Client: The target is a bacterial four helix bundle protein: MELIGYKRLIVWQKTDELALLIYKITASFPKSEIFSLTSQLRRAALSVPTNIVEGYARNSRIEFKRFIVIALGSLAETKYLLDVSFRLKYIDEGVCNKAMYVADESGRLLWKLYRSIK

The starting binder is this nanobody: EVQLVESGGGLVQPGGSLTLSCAASGFTYPPVLNAWYRQAPGKKRELVAGIFSNGATIYDDSVKGRFTISRDNAKNSVYLQMNSLRAEDTAVYYCARFQRPGGSDLTGVWGQGTLVTVSS

What does the site look like?

Consultant: It is mostly helical. Numbering each chain sequentially, the target offers a nonpolar patch of F67, V69, I70, L72 and G73, with W111 and Y114 nearby. Binder residues L33, L47, F52, I58 and L106 cover these, while binder E46, D60, R100 and D105 form salt bridges with target K65, R115, E54 and R58, respectively. All structures and effects here are computed predictions, with no experiment to confirm them.

Client: What does R100Y do in the first round?

Consultant: In CDR3, R100 hydrogen bonds to target N51 and pairs with target E54. With tyrosine, predicted affinity decreases sharply, and the binder has no reliable placement. Losing the charge pair is a likely cause.

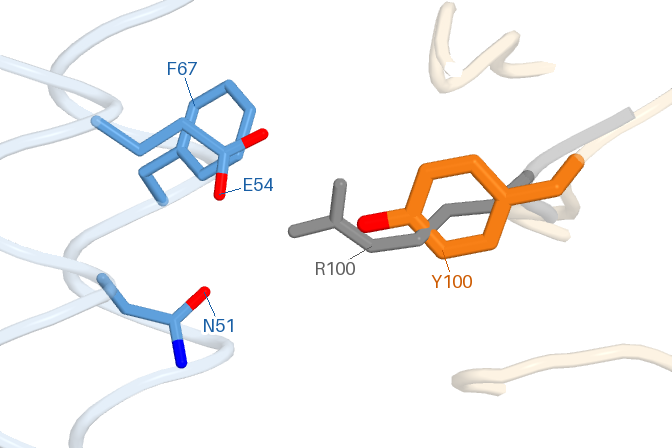
R100Y overlaid on the parent's pose near target N51, E54 and F67, with the old side chain gray, the new one orange and target residues blue. Throughout, dashed lines are the polar contacts of just the one model drawn; some don't hold up in repeat predictions, and the text doesn't count them.

Client: And L106W, in the same loop?

Consultant: L106 rests against target R66, F67 and I70. Predicted affinity decreases. The pose becomes uncertain, perhaps because tryptophan is too bulky for the space leucine fills.

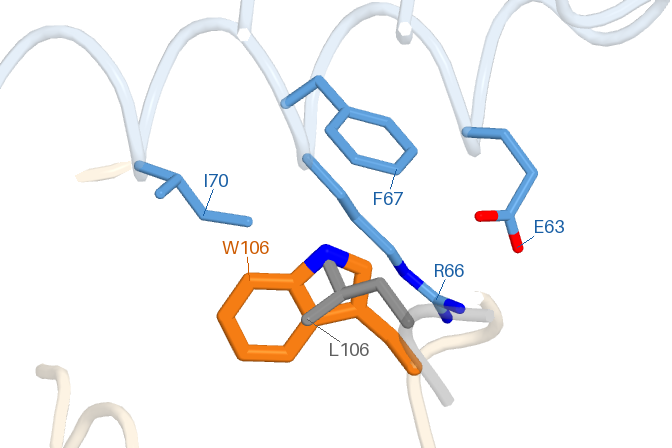
L106W beside target E63, R66, F67 and I70.

Client: How about N54K?

Consultant: The binder's N54, in CDR2, hydrogen bonds to target E77. Predicted affinity increases, so this design becomes the parent. Lysine forms a salt bridge with that glutamate, and the complementary charge plausibly accounts for the gain.

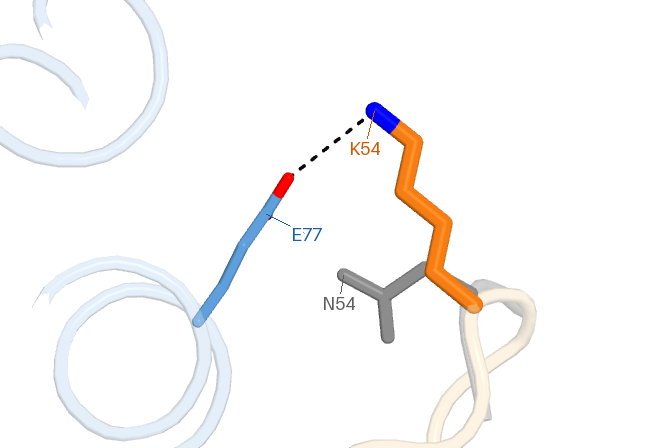
N54K beside target E77.

Client: What follows from K54Y?

Consultant: It replaces the lysine paired with target E77, and predicted affinity decreases greatly. Tyrosine lies against that residue and hydrogen bonds to the target backbone at G73 and S74. These contacts apparently fail to compensate for the lost charge or the added bulk.

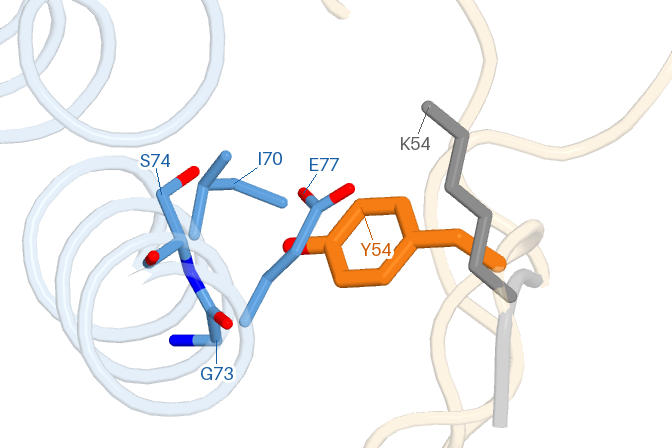
K54Y with target I70, G73, S74 and E77.

Client: What about I58E?

Consultant: I58, also in CDR2, sits against target L72. There is a large decrease in predicted affinity, with no dependable pose. A carboxylate probably pays heavily for shedding water beside a nonpolar surface.

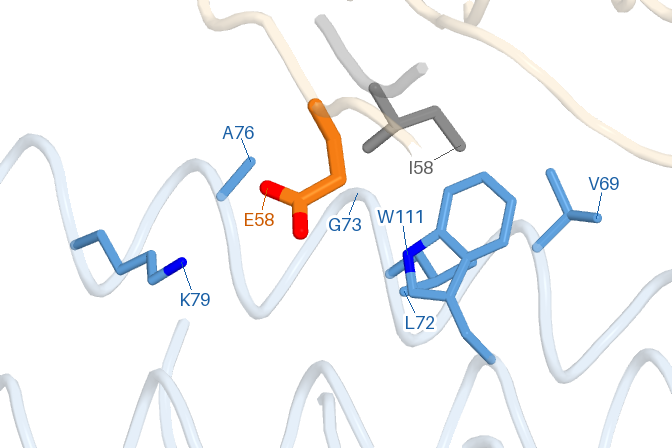
I58E among target V69, L72, G73, A76, K79 and W111.

Client: And next door, Y59I?

Consultant: Y59 only grazes target W111. Predicted affinity decreases. Isoleucine makes the same marginal contact, so that explains little. Binder K54 now lies near target R43, however, and repulsion between them may contribute.

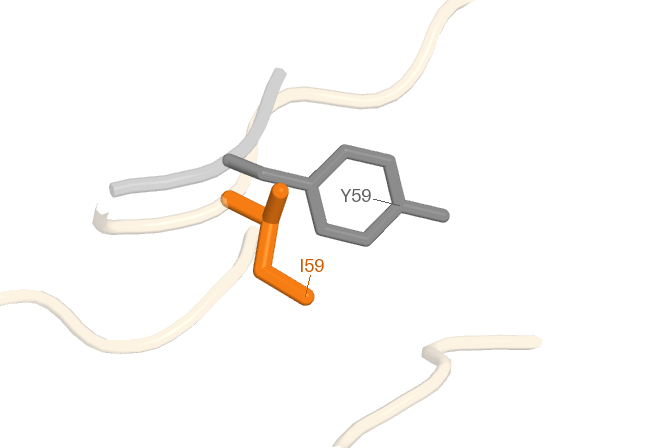
Y59I on the binder, with no target residue close enough to draw.

Client: How does F98D fare?

Consultant: F98, in CDR3, leans on target R66. Predicted affinity decreases steeply, and the binder cannot be placed with confidence. Although aspartate could in principle pair with arginine, the ring's broad packing surface seems more valuable here.

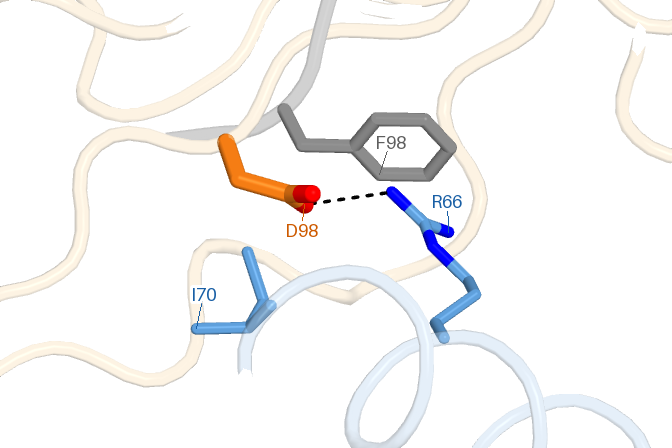
F98D near target R66 and I70.

Client: What happens with R100L?

Consultant: In this parent, R100 makes a salt bridge to target E54. Predicted affinity decreases by a wide margin, and no trustworthy pose emerges. Leucine offers only hydrocarbon, presumably a poor substitute opposite an acid.

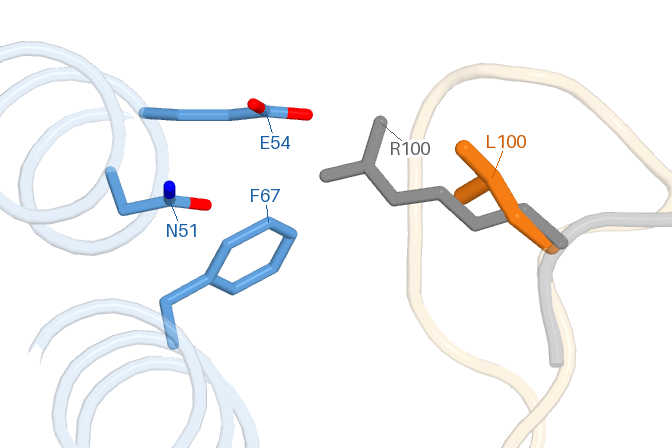
R100L overlaid on the parent's pose, with target N51, E54 and F67.

Client: And a polar residue there, R100N?

Consultant: The same bridge to target E54 is at stake. Predicted affinity again decreases greatly, leaving the pose unresolved. Asparagine is short and neutral, which suggests that polarity cannot replace arginine's reach and charge.

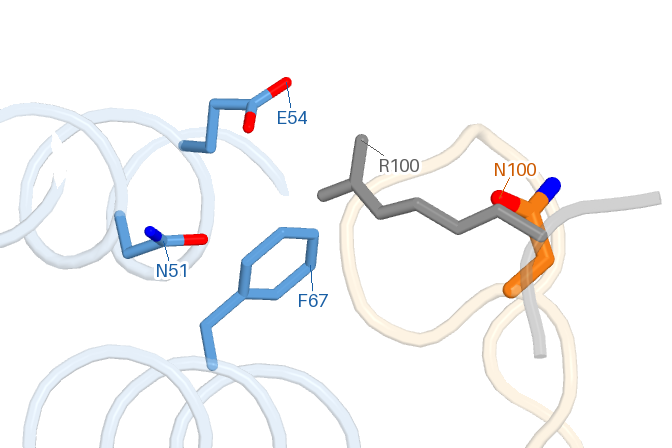
R100N near target N51, E54 and F67.

Client: What does the round with A56K show?

Consultant: A56, in CDR2, nestles against target A76. The decrease in predicted affinity is large. With no reliable pose the cause is uncertain, but a long, charged side chain may not fit where a methyl group sits.

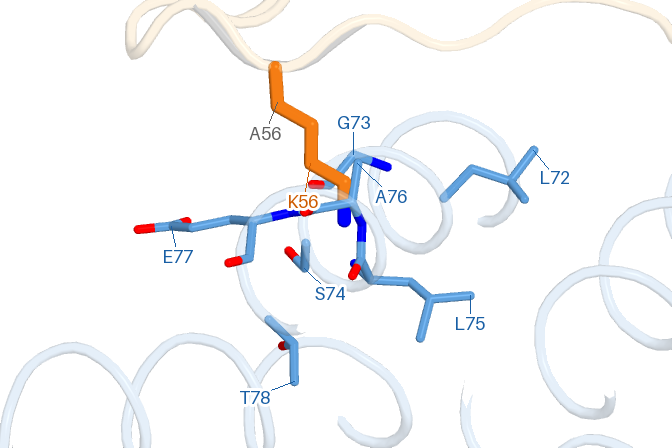
A56K overlaid on the parent's pose, alongside target L72 through T78.

Client: How about I58M?

Consultant: The isoleucine contacts target L72. Predicted affinity decreases. Methionine reaches both V69 and L72 on the target, but binder F52 loses its contacts with target V69 and I70. The longer chain may unsettle neighbouring packing.

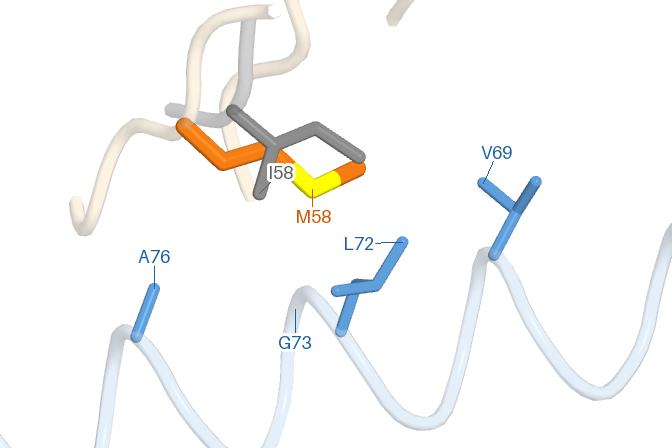
I58M with target V69, L72, G73 and A76.

Client: What about F52T?

Consultant: F52, in CDR2, covers target V69, I70 and G73. Predicted affinity increases greatly, and the parent now carries N54K+F52T. Threonine sits against target G73 and E77 and hydrogen bonds to the latter. Binder A56 gains contact with target E77, and binder F98 with target I70. Meanwhile, binder K44 leaves target K118, and binder K54 loses its salt bridge. A smaller side chain with a hydroxyl may let the loops settle more snugly on the helix.

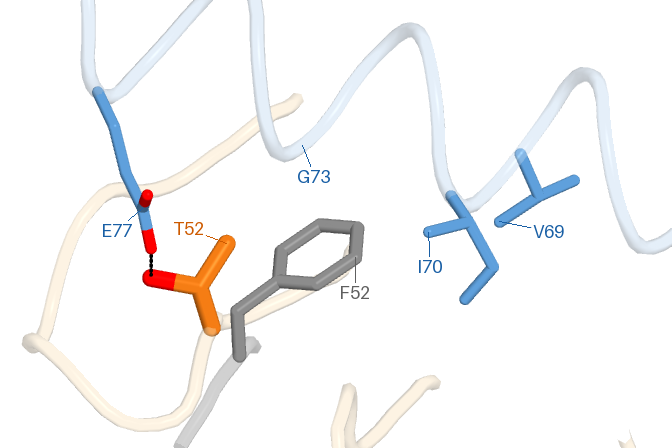
F52T beside target V69, I70, G73 and E77.

Client: What does reverting with K54N do in this parent?

Consultant: K54 now simply rests against target E77. Predicted affinity is essentially unchanged, and the parent keeps lysine. Asparagine makes the same contact, suggesting that lysine's earlier advantage depends on a salt bridge absent after F52T.

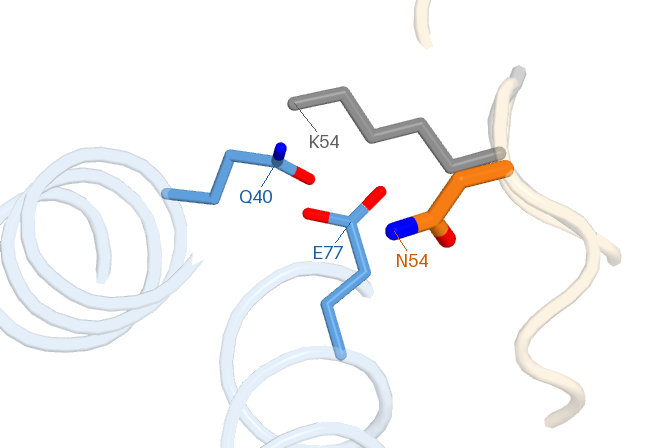
K54N near target Q40 and E77.

Client: And I58Y?

Consultant: I58 now touches target L72 and G73. Predicted affinity decreases sharply. Tyrosine instead meets target W111 and Y114, hydrogen bonding to the latter. The change of partners suggests that the ring is accommodated only by shifting the binder.

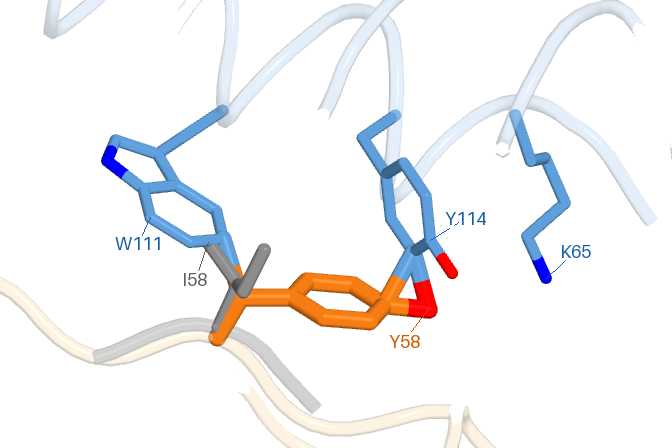
I58Y with the parent overlaid on the new pose, near target K65, W111 and Y114.

Client: How does I58W compare with the parent?

Consultant: It starts from the same contacts, target L72 and G73. Predicted affinity decreases greatly, even though tryptophan keeps both and adds target V69, A76 and W111. The contacts alone do not explain this; isoleucine's compact, branched shape may simply fit better.

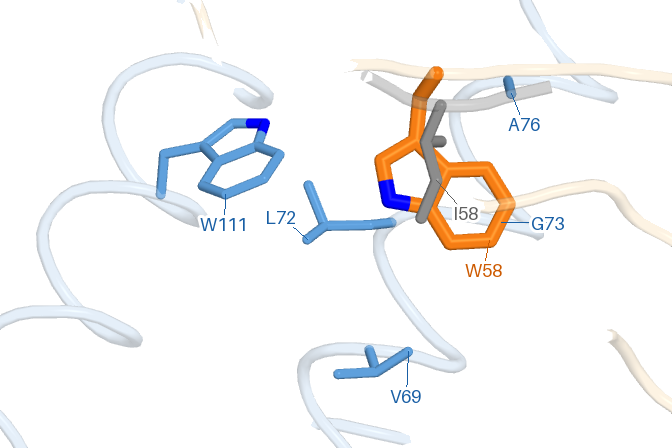
I58W among target V69, L72, G73, A76 and W111.

Client: What about V32I, in CDR1?

Consultant: V32 lies against target I70. Predicted affinity stays about level, so valine remains. Isoleucine touches the same residue, and its extra carbon appears to add little.

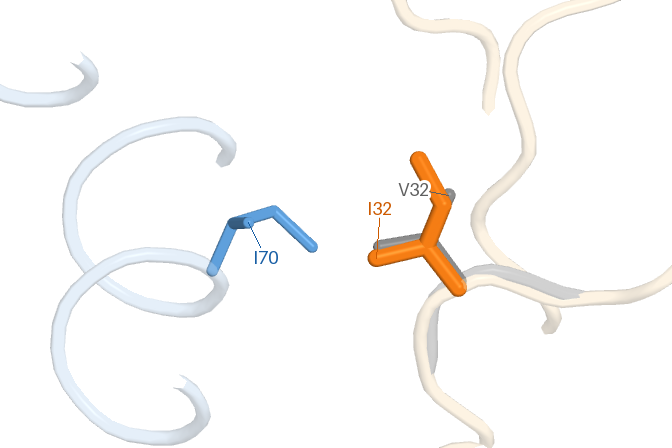
V32I beside target I70.

Client: And R100E?

Consultant: Here R100 hydrogen bonds to target N51 and bridges to target E54. Predicted affinity decreases. Glutamate finds no stable contact, plausibly because the target's acid repels it, while binder K44 regains target K118. The drop is smaller than for the other R100 edits, but the parent differs, so glutamate need not be the better substitute.

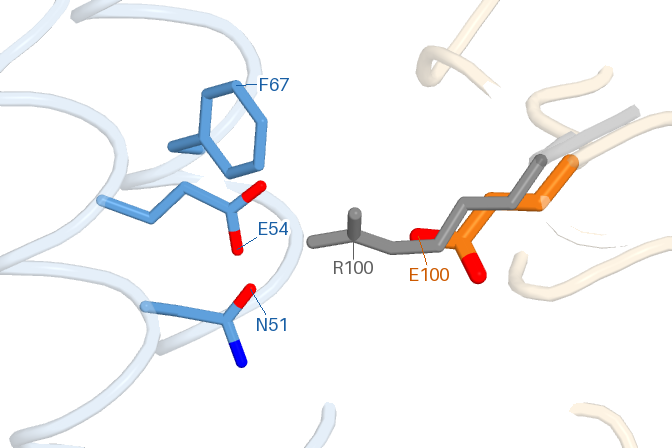
R100E near target N51, E54 and F67.

Client: Which design comes out best overall?

Consultant: N54K+F52T, with a confidently modelled interface and predicted affinity far above the start: EVQLVESGGGLVQPGGSLTLSCAASGFTYPPVLNAWYRQAPGKKRELVAGITSKGATIYDDSVKGRFTISRDNAKNSVYLQMNSLRAEDTAVYYCARFQRPGGSDLTGVWGQGTLVTVSS

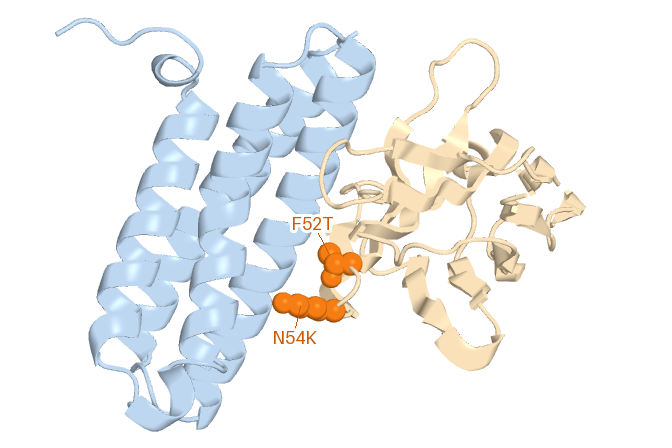
The whole complex, with the target pale blue, the binder pale orange and the side chains from N54K+F52T as orange spheres.

Client: So what does this target want from a binder?

Consultant: The predictions favor compact CDR2 side chains along the target helix: T52 hydrogen bonding to target E77, A56 against target A76, and I58 against target L72 and G73. With T52 present, binder position 54 accepts lysine or asparagine, and position 32 in CDR1 accepts valine or isoleucine.

In CDR3, they favor the long, positive R100 facing target N51 and E54, with nonpolar F98 and L106 over target R66 and I70. Binder L33 and L47 supply further packing, and binder D60 and D105 pair with target R115 and R58, though no edit tests those positions.

They argue against replacing binder R100, putting lysine at 56 or acids at 58 and 98, and introducing large rings at 54, 58 or 106. Even I58M and Y59I are disfavored. On this surface, a close fit appears to matter more than touching additional residues.